Antibody Fv design against GmuR

GmuR is an HTH-type transcriptional regulator from Lactobacillaceae, and the sequence used may be one domain of it. The site spanned several strands and their neighboring helices and loops.

Target sequence: MCLYKNDEVYDIIRQRVLDGRPAKLEYTVMPVNRIPGITIDVLHKSIYSYIQNDLGLKIGKDSRVITAEKSDAYDIKYLDCMSDDPVLCVQQKAFLEDGRPFELSESRNRYDRGALTVSGD

Starting Fv: VH: EVQLQQSGAELVRAGSSVKMSCKASGYSIFIYSMNWVKQRPGQGLEWIGYISPFEGGTKYNEKFKGKTTLTVDKSSSTAYMQLRSLTSEDSAVYFCARSRIYRMFRAFKYWGQGTTLTVSS VL: DIQMTQTTSSLSASLGDRVTISCRASQDIDDFVNWYQQKPDGTVSLLIYYAAFLKSGVPSRFSGSGSGTDYSLTISNLEQEDIATYFCQQSDSSPFTFGGGTKLEIK

Here is the predicted structure of the unmutated complex.
């Protein structure tokens, strides 16, 4: 897990491990002026819980782009993928209830360790 | 596959402005930054700035901050660079190049073919 | 601004050779260095990101190494298609500066 901050944004890389093996890489950018106070401790818990419960902000809609992609060199190293193994890529832009964007993220998921469920309402 | 198609060569008079385009094919530019790079004849590469999908944020090399305006039209997936108050020093090839917004992946993964600008007296 | 220096501006080598192109940053850039190839027709492409990660589809004869301020690109078993100019770039902090380039010619 890596946390980088400058005056404008947090830049966060997280690895999710399932059953002792890497399953997911998650890349996140959030604006400091909307989501202040992100620390390593917040990242070990839940960012969304921090936003809602500690900051009292209401989360609105999101937009997602979902693609199948080949593993890149970073996926090979940190997701234990073979060259050209597929990954499920989910790119997301999320908004506060007031319509301000607060998160851009991309997750890269091993093809053999989960699924994305989408409900159409 | 990702393709960046730039507008054609421009011949313009000193003192005027020019606006060139970079159209991205494939899926959304919502999680990618569009960078612009200048290359004068027989010389190296110089980063101009980027426009980010995160709230339309721009970042400029200070050298170009009075000279350039970067914009994007999300409905057509087209990025634009406007150069103003043109001089002969602005004669160059200009590339658009796409990177991800995440610090770890700021490398310019995809490049347009370049737009040649010639500024005449 | 972080300056990126490629002291060798042009390099001549034979097919099958191993060549190394050096790049020095004016400060520690924590491996945030990328390498690009510009073909004679002007086409630019990424080879290596984050010092040593090979972009997908780039031949394995290309490799990157280094740390701190000193980085290099190595081409093993040089081929005709490798005639190009090679640029390093730092992406640690804005402005994202490039080295001056190293033009590779094959004898």
């Amino acid at each position: 897990m890596c946390l980088y901050k400058n005056d404008e944004v947090y830049d966060i890389i997280r690895q999710r491990v399932l059953d002792g093996r890497p399953a997911k890489l998650e890349y996140t950018v959030m604006p400091v002026n909307r989501i202040p106070g992100i620390t390593i401790d917040v990242l070990h818990k839940s960012i969304y819980s921090y936003i809602q419960n500690d900051l009292g902000l209401k989360i609105g809609k999101d937009s997602r782009v979902i693609t199948a992609e080949k593993s890149d060199a970073y996926d090979i190293k940190y997701l234990d993928c073979m060259s050209d193994d597929p990954v499920l890529c989910v790119q997301q832009k999320a908004f506060l209830e007031d319509g301000r964007p607060f998160e851009l993220s991309e997750s890269r998921n091993r093809y053999d360790r989960g699924a994305l469920t989408v409900s159409g309402d | 596959e990702v393709q960046l198609q730039q507008s054609g060569a421009e011949l313009v008079r000193a003192g005027s402005s020019v606006k060139m385009s970079c159209k991205a094919s494939g899926y959304s530019i919502f999680i990618y930054s569009m960078n612009w790079v200048k290359q004068r004849p027989g010389q190296g590469l110089e980063w101009i700035g980027y426009i980010s999908p995160f709230e339309g944020g721009t970042k400029y090399n200070e050298k170009f901050k009075g000279k350039t305006t970067l914009t994007v039209d999300k409905s057509s997936s087209t990025a634009y660079m406007q150069l103003r108050s043109l001089t002969s020093e602005d004669s160059a090839v200009y590339f658009c190049a796409r990177s991800r917004i995440y610090r770890m992946f700021r490398a310019f993964k995809y490049w347009g073919q370049g737009t040649t600008l010639t500024v005449s007296s | 601004d972080i300056q990126m220096t490629q002291t060798t501006s042009s390099l001549s080598a034979s097919l099958g050779d191993r060549v190394t192109i050096s790049c020095r940053a004016s400060q520690d850039i924590d491996d945030f260095v990328n390498w690009y190839q510009q073909k004679p027709d002007g086409t630019v492409s990424l080879l290596i990101y984050y010092a040593a990660f090979l972009k997908s589809g780039v031949p394995s004869r290309f490799s990157g190494s280094g740390s701190g301020t000193d980085y290099s690109l190595t081409i093993s078993n040089l081929e005709q298609e490798d005639i190009a100019t090679y640029f390093c770039q730092q992406s640690d902090s804005s402005p994202f500066t490039f080295g001056g380039g190293t033009k590779l010619e094959i004898k």

Binder residues are marked HC (heavy chain) or LC (light chain), and unmarked residues are the target's. Numbering runs sequentially along each chain, not by an antibody scheme. Every structure and outcome here was computed, not measured in an assay.

At the start, CDR-H3 lay across strand residues Y27, V29, L104 and E106 and reached Y4 and D11. CDR-H1 met Q91, CDR-H2 sat near P31 and R34, and the LC contacted the helix carrying Y74. Each mutant was built on and compared with the current lead, initially the starting Fv.

The first mutant tried HC A107E; predicted binding dropped. Neither side chain at this CDR-H3 position made steady contact with the target. HC M104, LC Y49 and LC Y50 gained contacts with Y74, so the contacts did not explain the loss.

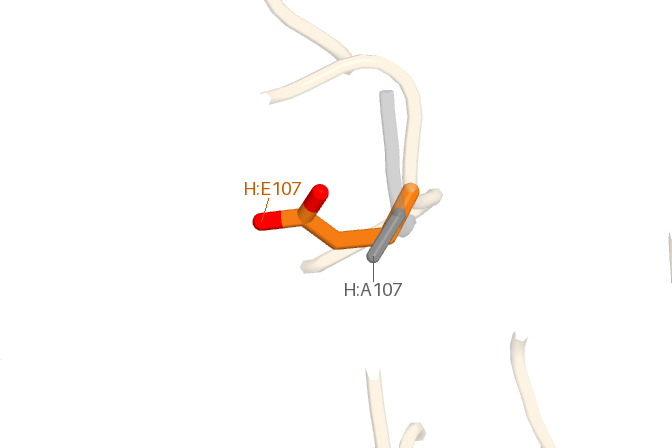
HC A107E, with no target residue near enough to draw; close-ups show old side chains in gray, new ones in orange and target residues in blue. Each close-up shows one of several predicted models, with close polar atoms joined by dashes; the description keeps to bonds found in a majority of the models.

Grafting HC I29S+E55L onto the current lead improved its predicted grip. In CDR-H1, HC S29 hydrogen-bonded to Q91, where isoleucine had made no steady contact. In CDR-H2, HC L55 gave up the glutamate's salt bridge with R34 but extended its packing from P101 to P31 and L104, a nonpolar patch that plausibly suited leucine. Neither mutation was tested alone, and both were carried forward.

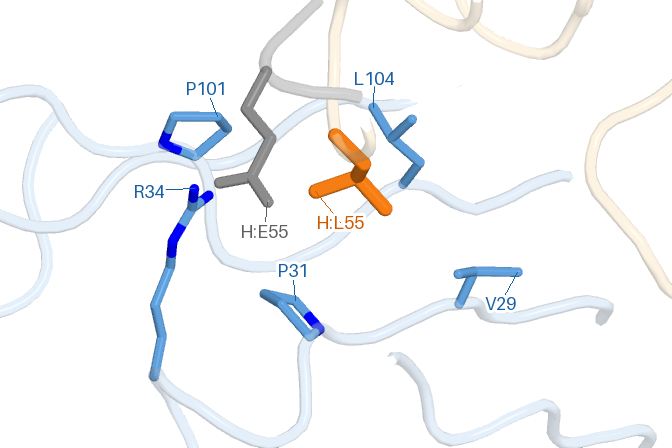
HC E55L with target V29, P31, R34, P101 and L104.

Adding HC I101L+LC Y49F resulted in a large predicted loss of binding. HC I101 had rested against V29 and L104, which the differently branched leucine only grazed. Removing the hydroxyl from framework residue LC Y49 ended its hydrogen bond to the Y74 backbone. Either could have been responsible.

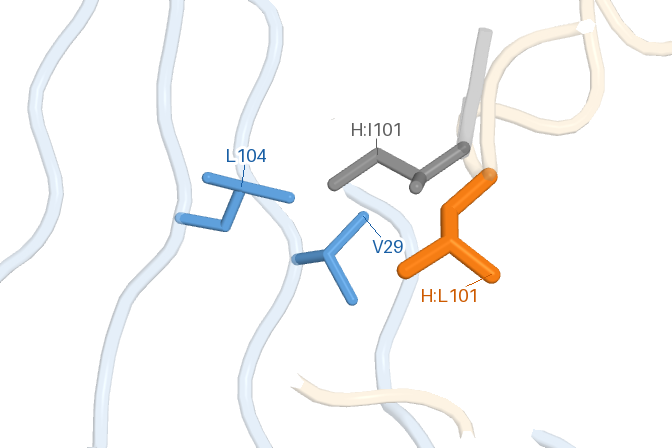
HC I101L with target V29 and L104.

The computed effect of HC R103W was strongly detrimental. Tryptophan kept this CDR-H3 position's Y4 contact and backbone hydrogen bond to D11, and also packed against D11. The cost may have come from losing a flexible, positive side chain beside that aspartate.

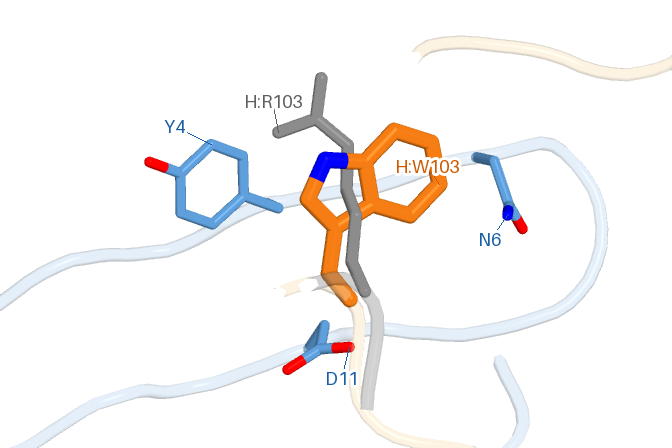
HC R103W with target Y4, N6 and D11.

HC Y102R seemed to diminish predicted affinity sharply. The CDR-H3 tyrosine had lain across Y27, T28, V29, S105 and E106, hydrogen-bonding to the E106 backbone. The arginine mutant could not be placed reliably, which suggested that this strand surface needed a flat ring.

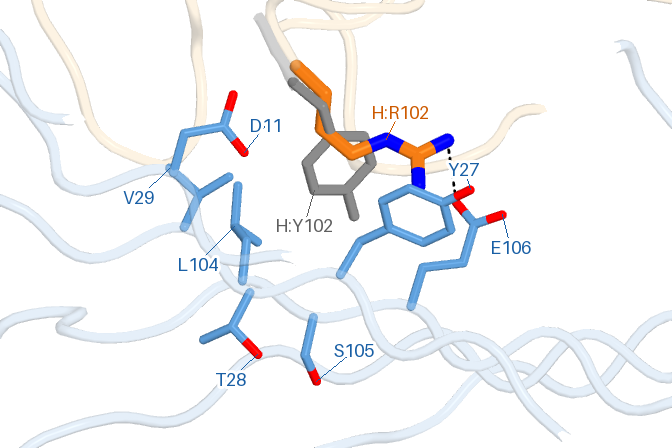
HC Y102R with target D11, Y27, T28, V29, L104, S105 and E106.

The next mutant tried HC Y102F; modelled binding rose. Phenylalanine lost the hydrogen bond but kept the tyrosine's packing and added L104, while HC M104 and LC Y49 gained contacts with Y74. The ring apparently mattered more than the hydroxyl. This mutation joined HC I29S+E55L in the current lead.

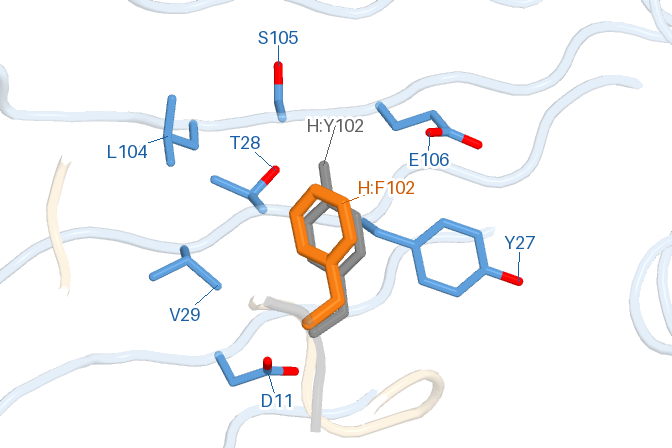
HC Y102F with target D11, Y27, T28, V29, L104, S105 and E106.

Introducing HC R103K left the predicted grip about the same. Lysine reproduced the packing on Y4 and D11 and the backbone hydrogen bond, consistent with either long, positive side chain serving here. The current lead kept arginine.

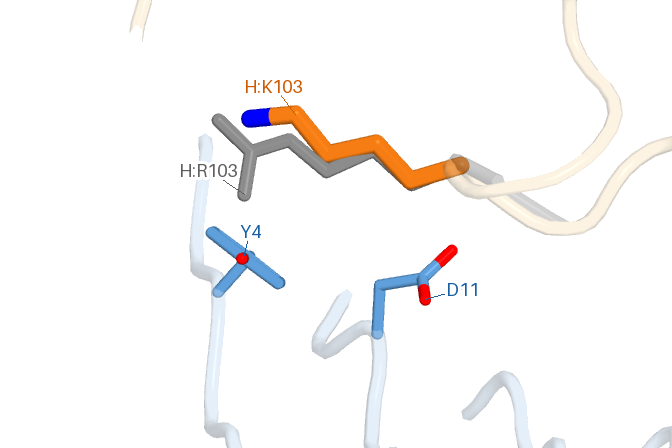
HC R103K with target Y4 and D11.

With HC S52D+A107E, the result was a large loss of modelled binding. In CDR-H2, HC D52 brushed nonpolar L104, where serine had made no steady contact, and HC E107 again found no partner. HC F30 also lost its packing on V65, Q92 and K93. HC A107E had already hurt the starting Fv, so the aspartate's share was unclear.

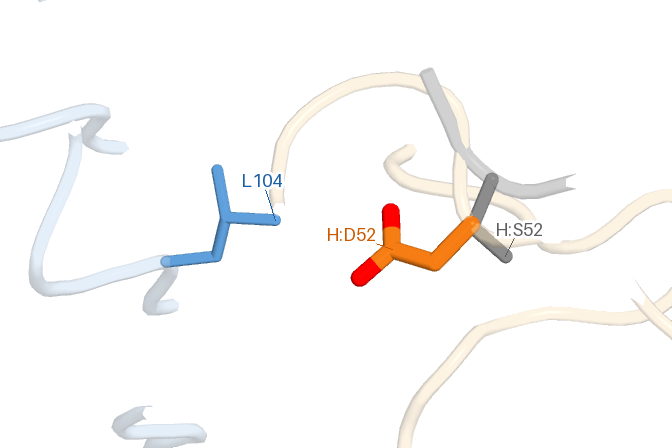
HC S52D with target L104.

The predicted effect of HC F54E+R103K was detrimental. In CDR-H2, HC E54 still packed on K93 and L104 and added a salt bridge with K93, but several contacts with Y74 disappeared. HC K103 kept the arginine's contacts and had been neutral alone, which pointed to the glutamate. The ion pair may not have repaid replacing a ring with a charge beside L104.

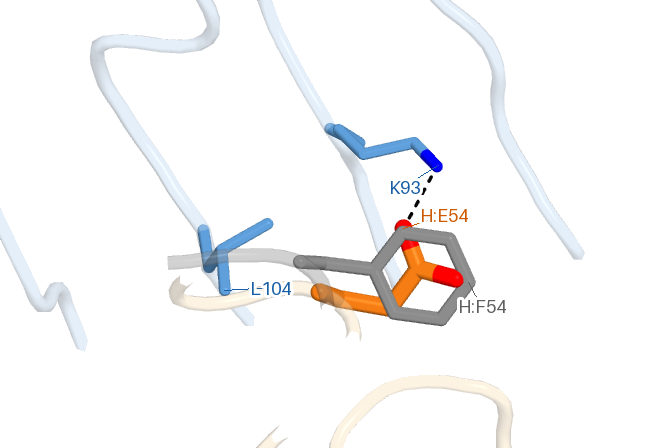
HC F54E with target K93 and L104.

HC F30Y+R103S seemed to cut computed affinity severely. In CDR-H1, HC F30 had covered V65, Q91, Q92, K93 and L104, whereas tyrosine retained only the last two. Short, uncharged HC S103 lost both Y4 and D11, and the salt bridge from HC K59 to E8 also went. The two mutations' effects could not be separated.

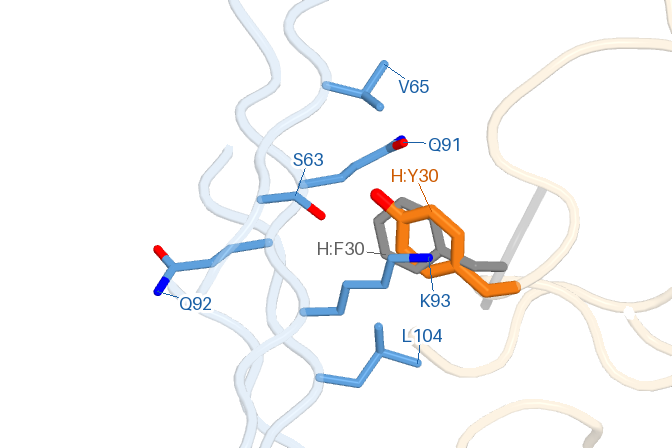
HC F30Y with target S63, V65, Q91, Q92, K93 and L104.

Another mutant tried HC F105K+R106F in CDR-H3; predicted binding fell steeply. HC K105 stayed against Y27 and Y74 and formed salt bridges with D72 and E106, but came close to positively charged R108. HC F106 lost the arginine's faint contact with Y4 and N6. Repulsion, loss of the ring beside the two tyrosines, or removal of that arginine could each have contributed.

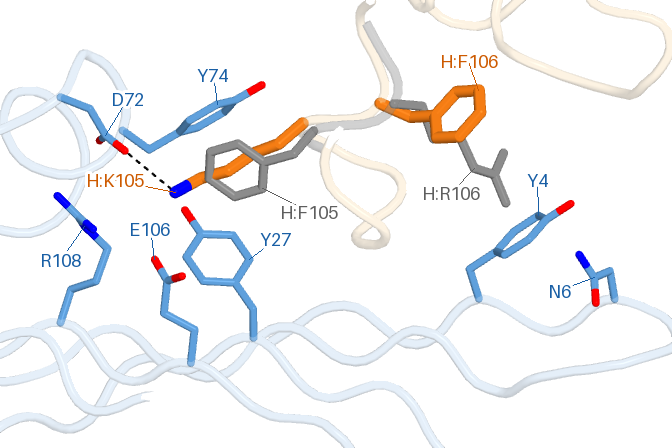
HC F105K+R106F with target Y4, N6, Y27, D72, Y74, E106 and R108.

Grafting LC F53Y onto the current lead left its modelled grip essentially unchanged. Both rings at this CDR-L2 position lay against helix residues A73, Y74 and K77, and the hydroxyl found no partner. The mutation was not kept.

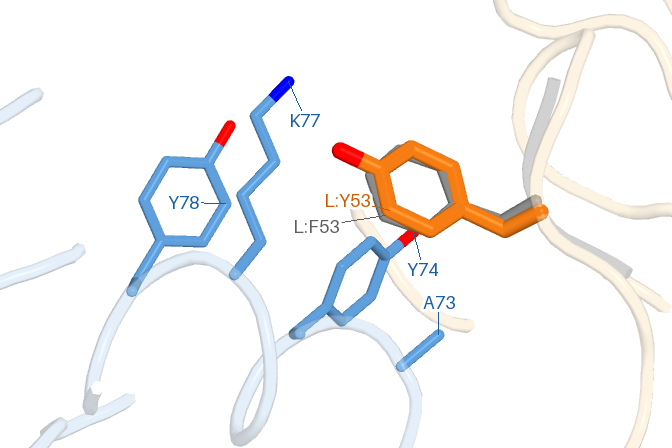
LC F53Y with target A73, Y74, K77 and Y78.

When the binder took on HC I31L+F105Y, the result was a large predicted loss. In CDR-H1, HC L31 kept Q91 and added L104. HC Y105 left Y27 and hydrogen-bonded to D72 and the backbones of A73 and Y74. The pose shifted, and HC I101 lost V29. The new hydrogen bonds may have come at the expense of the central packing, though neither mutation was isolated.

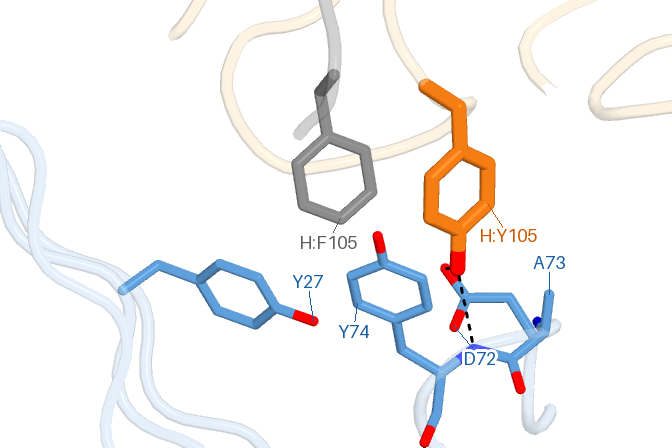
HC F105Y with target Y27, D72, A73 and Y74.

The computed effect of HC S29N was neutral. Serine only skimmed Q91 in the current lead, and the larger asparagine packed against it without evident benefit. Serine stayed.

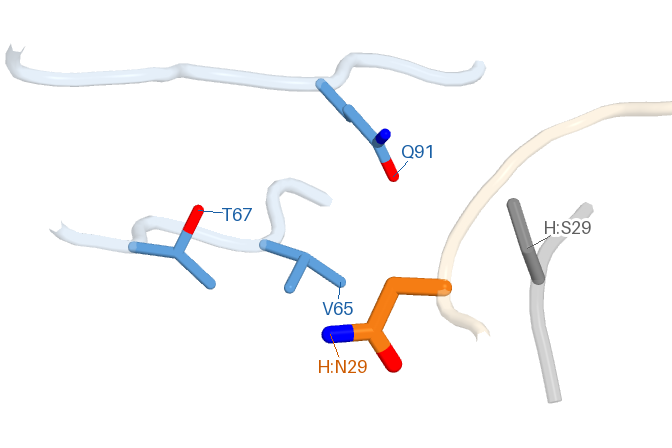
HC S29N with target V65, T67 and Q91.

HC F30S seemed to leave predicted affinity intact. The ring's broad packing from V65 to L104 gave way to a hydrogen bond with K93. Either that bond compensated or the packing had contributed less than its extent suggested. The current lead kept phenylalanine.

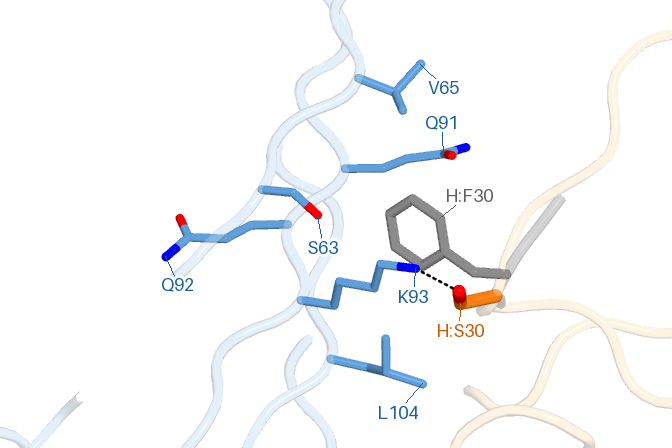
HC F30S with target S63, V65, Q91, Q92, K93 and L104.

A further mutant tried HC Y27F+LC F53S; modelled binding held steady. In CDR-H1, HC F27 traded a glancing contact with Q91 for packing on T67. LC S53 lost K77 and only grazed A73 and Y74. The LC ring therefore looked dispensable, unless the two changes offset each other. Neither was kept.

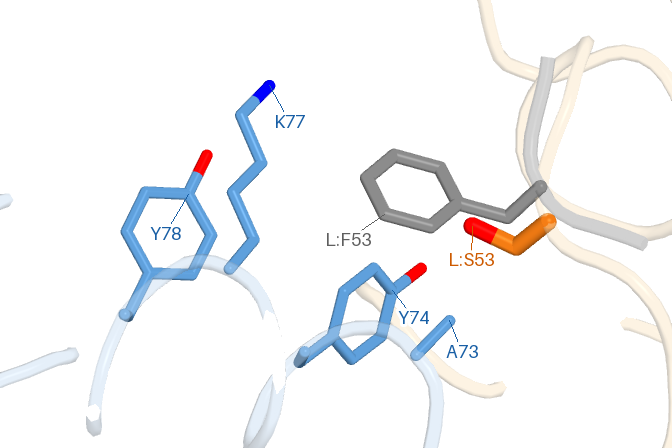
LC F53S with target A73, Y74, K77 and Y78.

Introducing HC R103E greatly loosened the predicted grip. The backbone hydrogen bond to D11 survived, but the packing on Y4 and D11 was lost and a negative charge now faced the aspartate. Together with the tryptophan, lysine and serine mutants, this suggested a need for positive charge here.

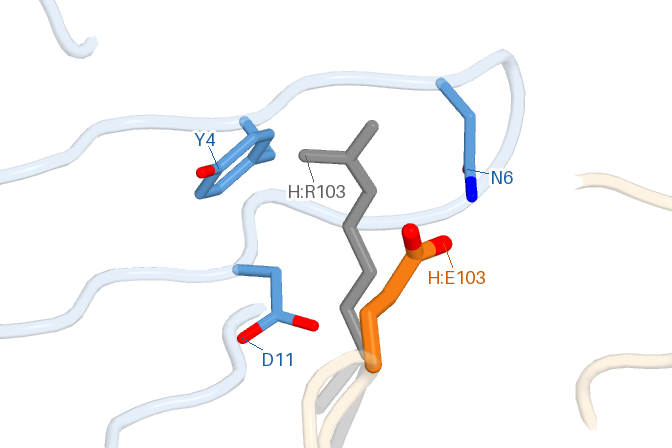
HC R103E with target Y4, N6 and D11.

The best design overall carried HC I29S+E55L+Y102F. It was predicted to bind far better than the starting Fv, and its interface was modelled with confidence.

Final Fv: VH: EVQLQQSGAELVRAGSSVKMSCKASGYSSFIYSMNWVKQRPGQGLEWIGYISPFLGGTKYNEKFKGKTTLTVDKSSSTAYMQLRSLTSEDSAVYFCARSRIFRMFRAFKYWGQGTTLTVSS VL: DIQMTQTTSSLSASLGDRVTISCRASQDIDDFVNWYQQKPDGTVSLLIYYAAFLKSGVPSRFSGSGSGTDYSLTISNLEQEDIATYFCQQSDSSPFTFGGGTKLEIK

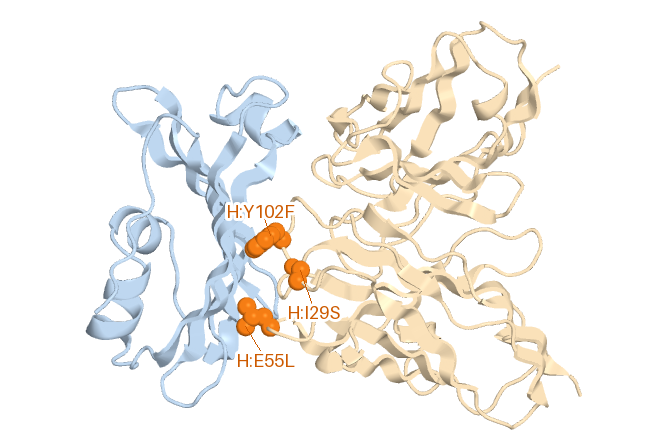
The final complex, with the target in pale blue, the binder in pale orange and side chains that differ from the start as orange spheres.

Overall, the predictions favored nonpolar packing on the strands around Y27, V29 and L104, carried mainly by CDR-H3. The clearest preferences were phenylalanine at HC 102 and arginine or lysine at HC 103, beside D11. Evidence from paired mutations supported keeping HC I101 on V29 and L104, HC F105 against Y27 and Y74, and HC F54 by K93 and L104. It also supported HC L55 on the P31 and P101 patch, together with a small polar residue at HC 29. Salt bridges from HC R100 to E106 and HC K59 to E8 were present but never tested directly, while HC 30 tolerated serine and LC 53 appeared permissive.

The predictions disfavored arginine at HC 102, tryptophan or glutamate at HC 103, glutamate at HC 107 and, less certainly, acidic residues beside L104. Mutants that replaced HC F54 or HC F105 fared worse despite gaining salt bridges or hydrogen bonds.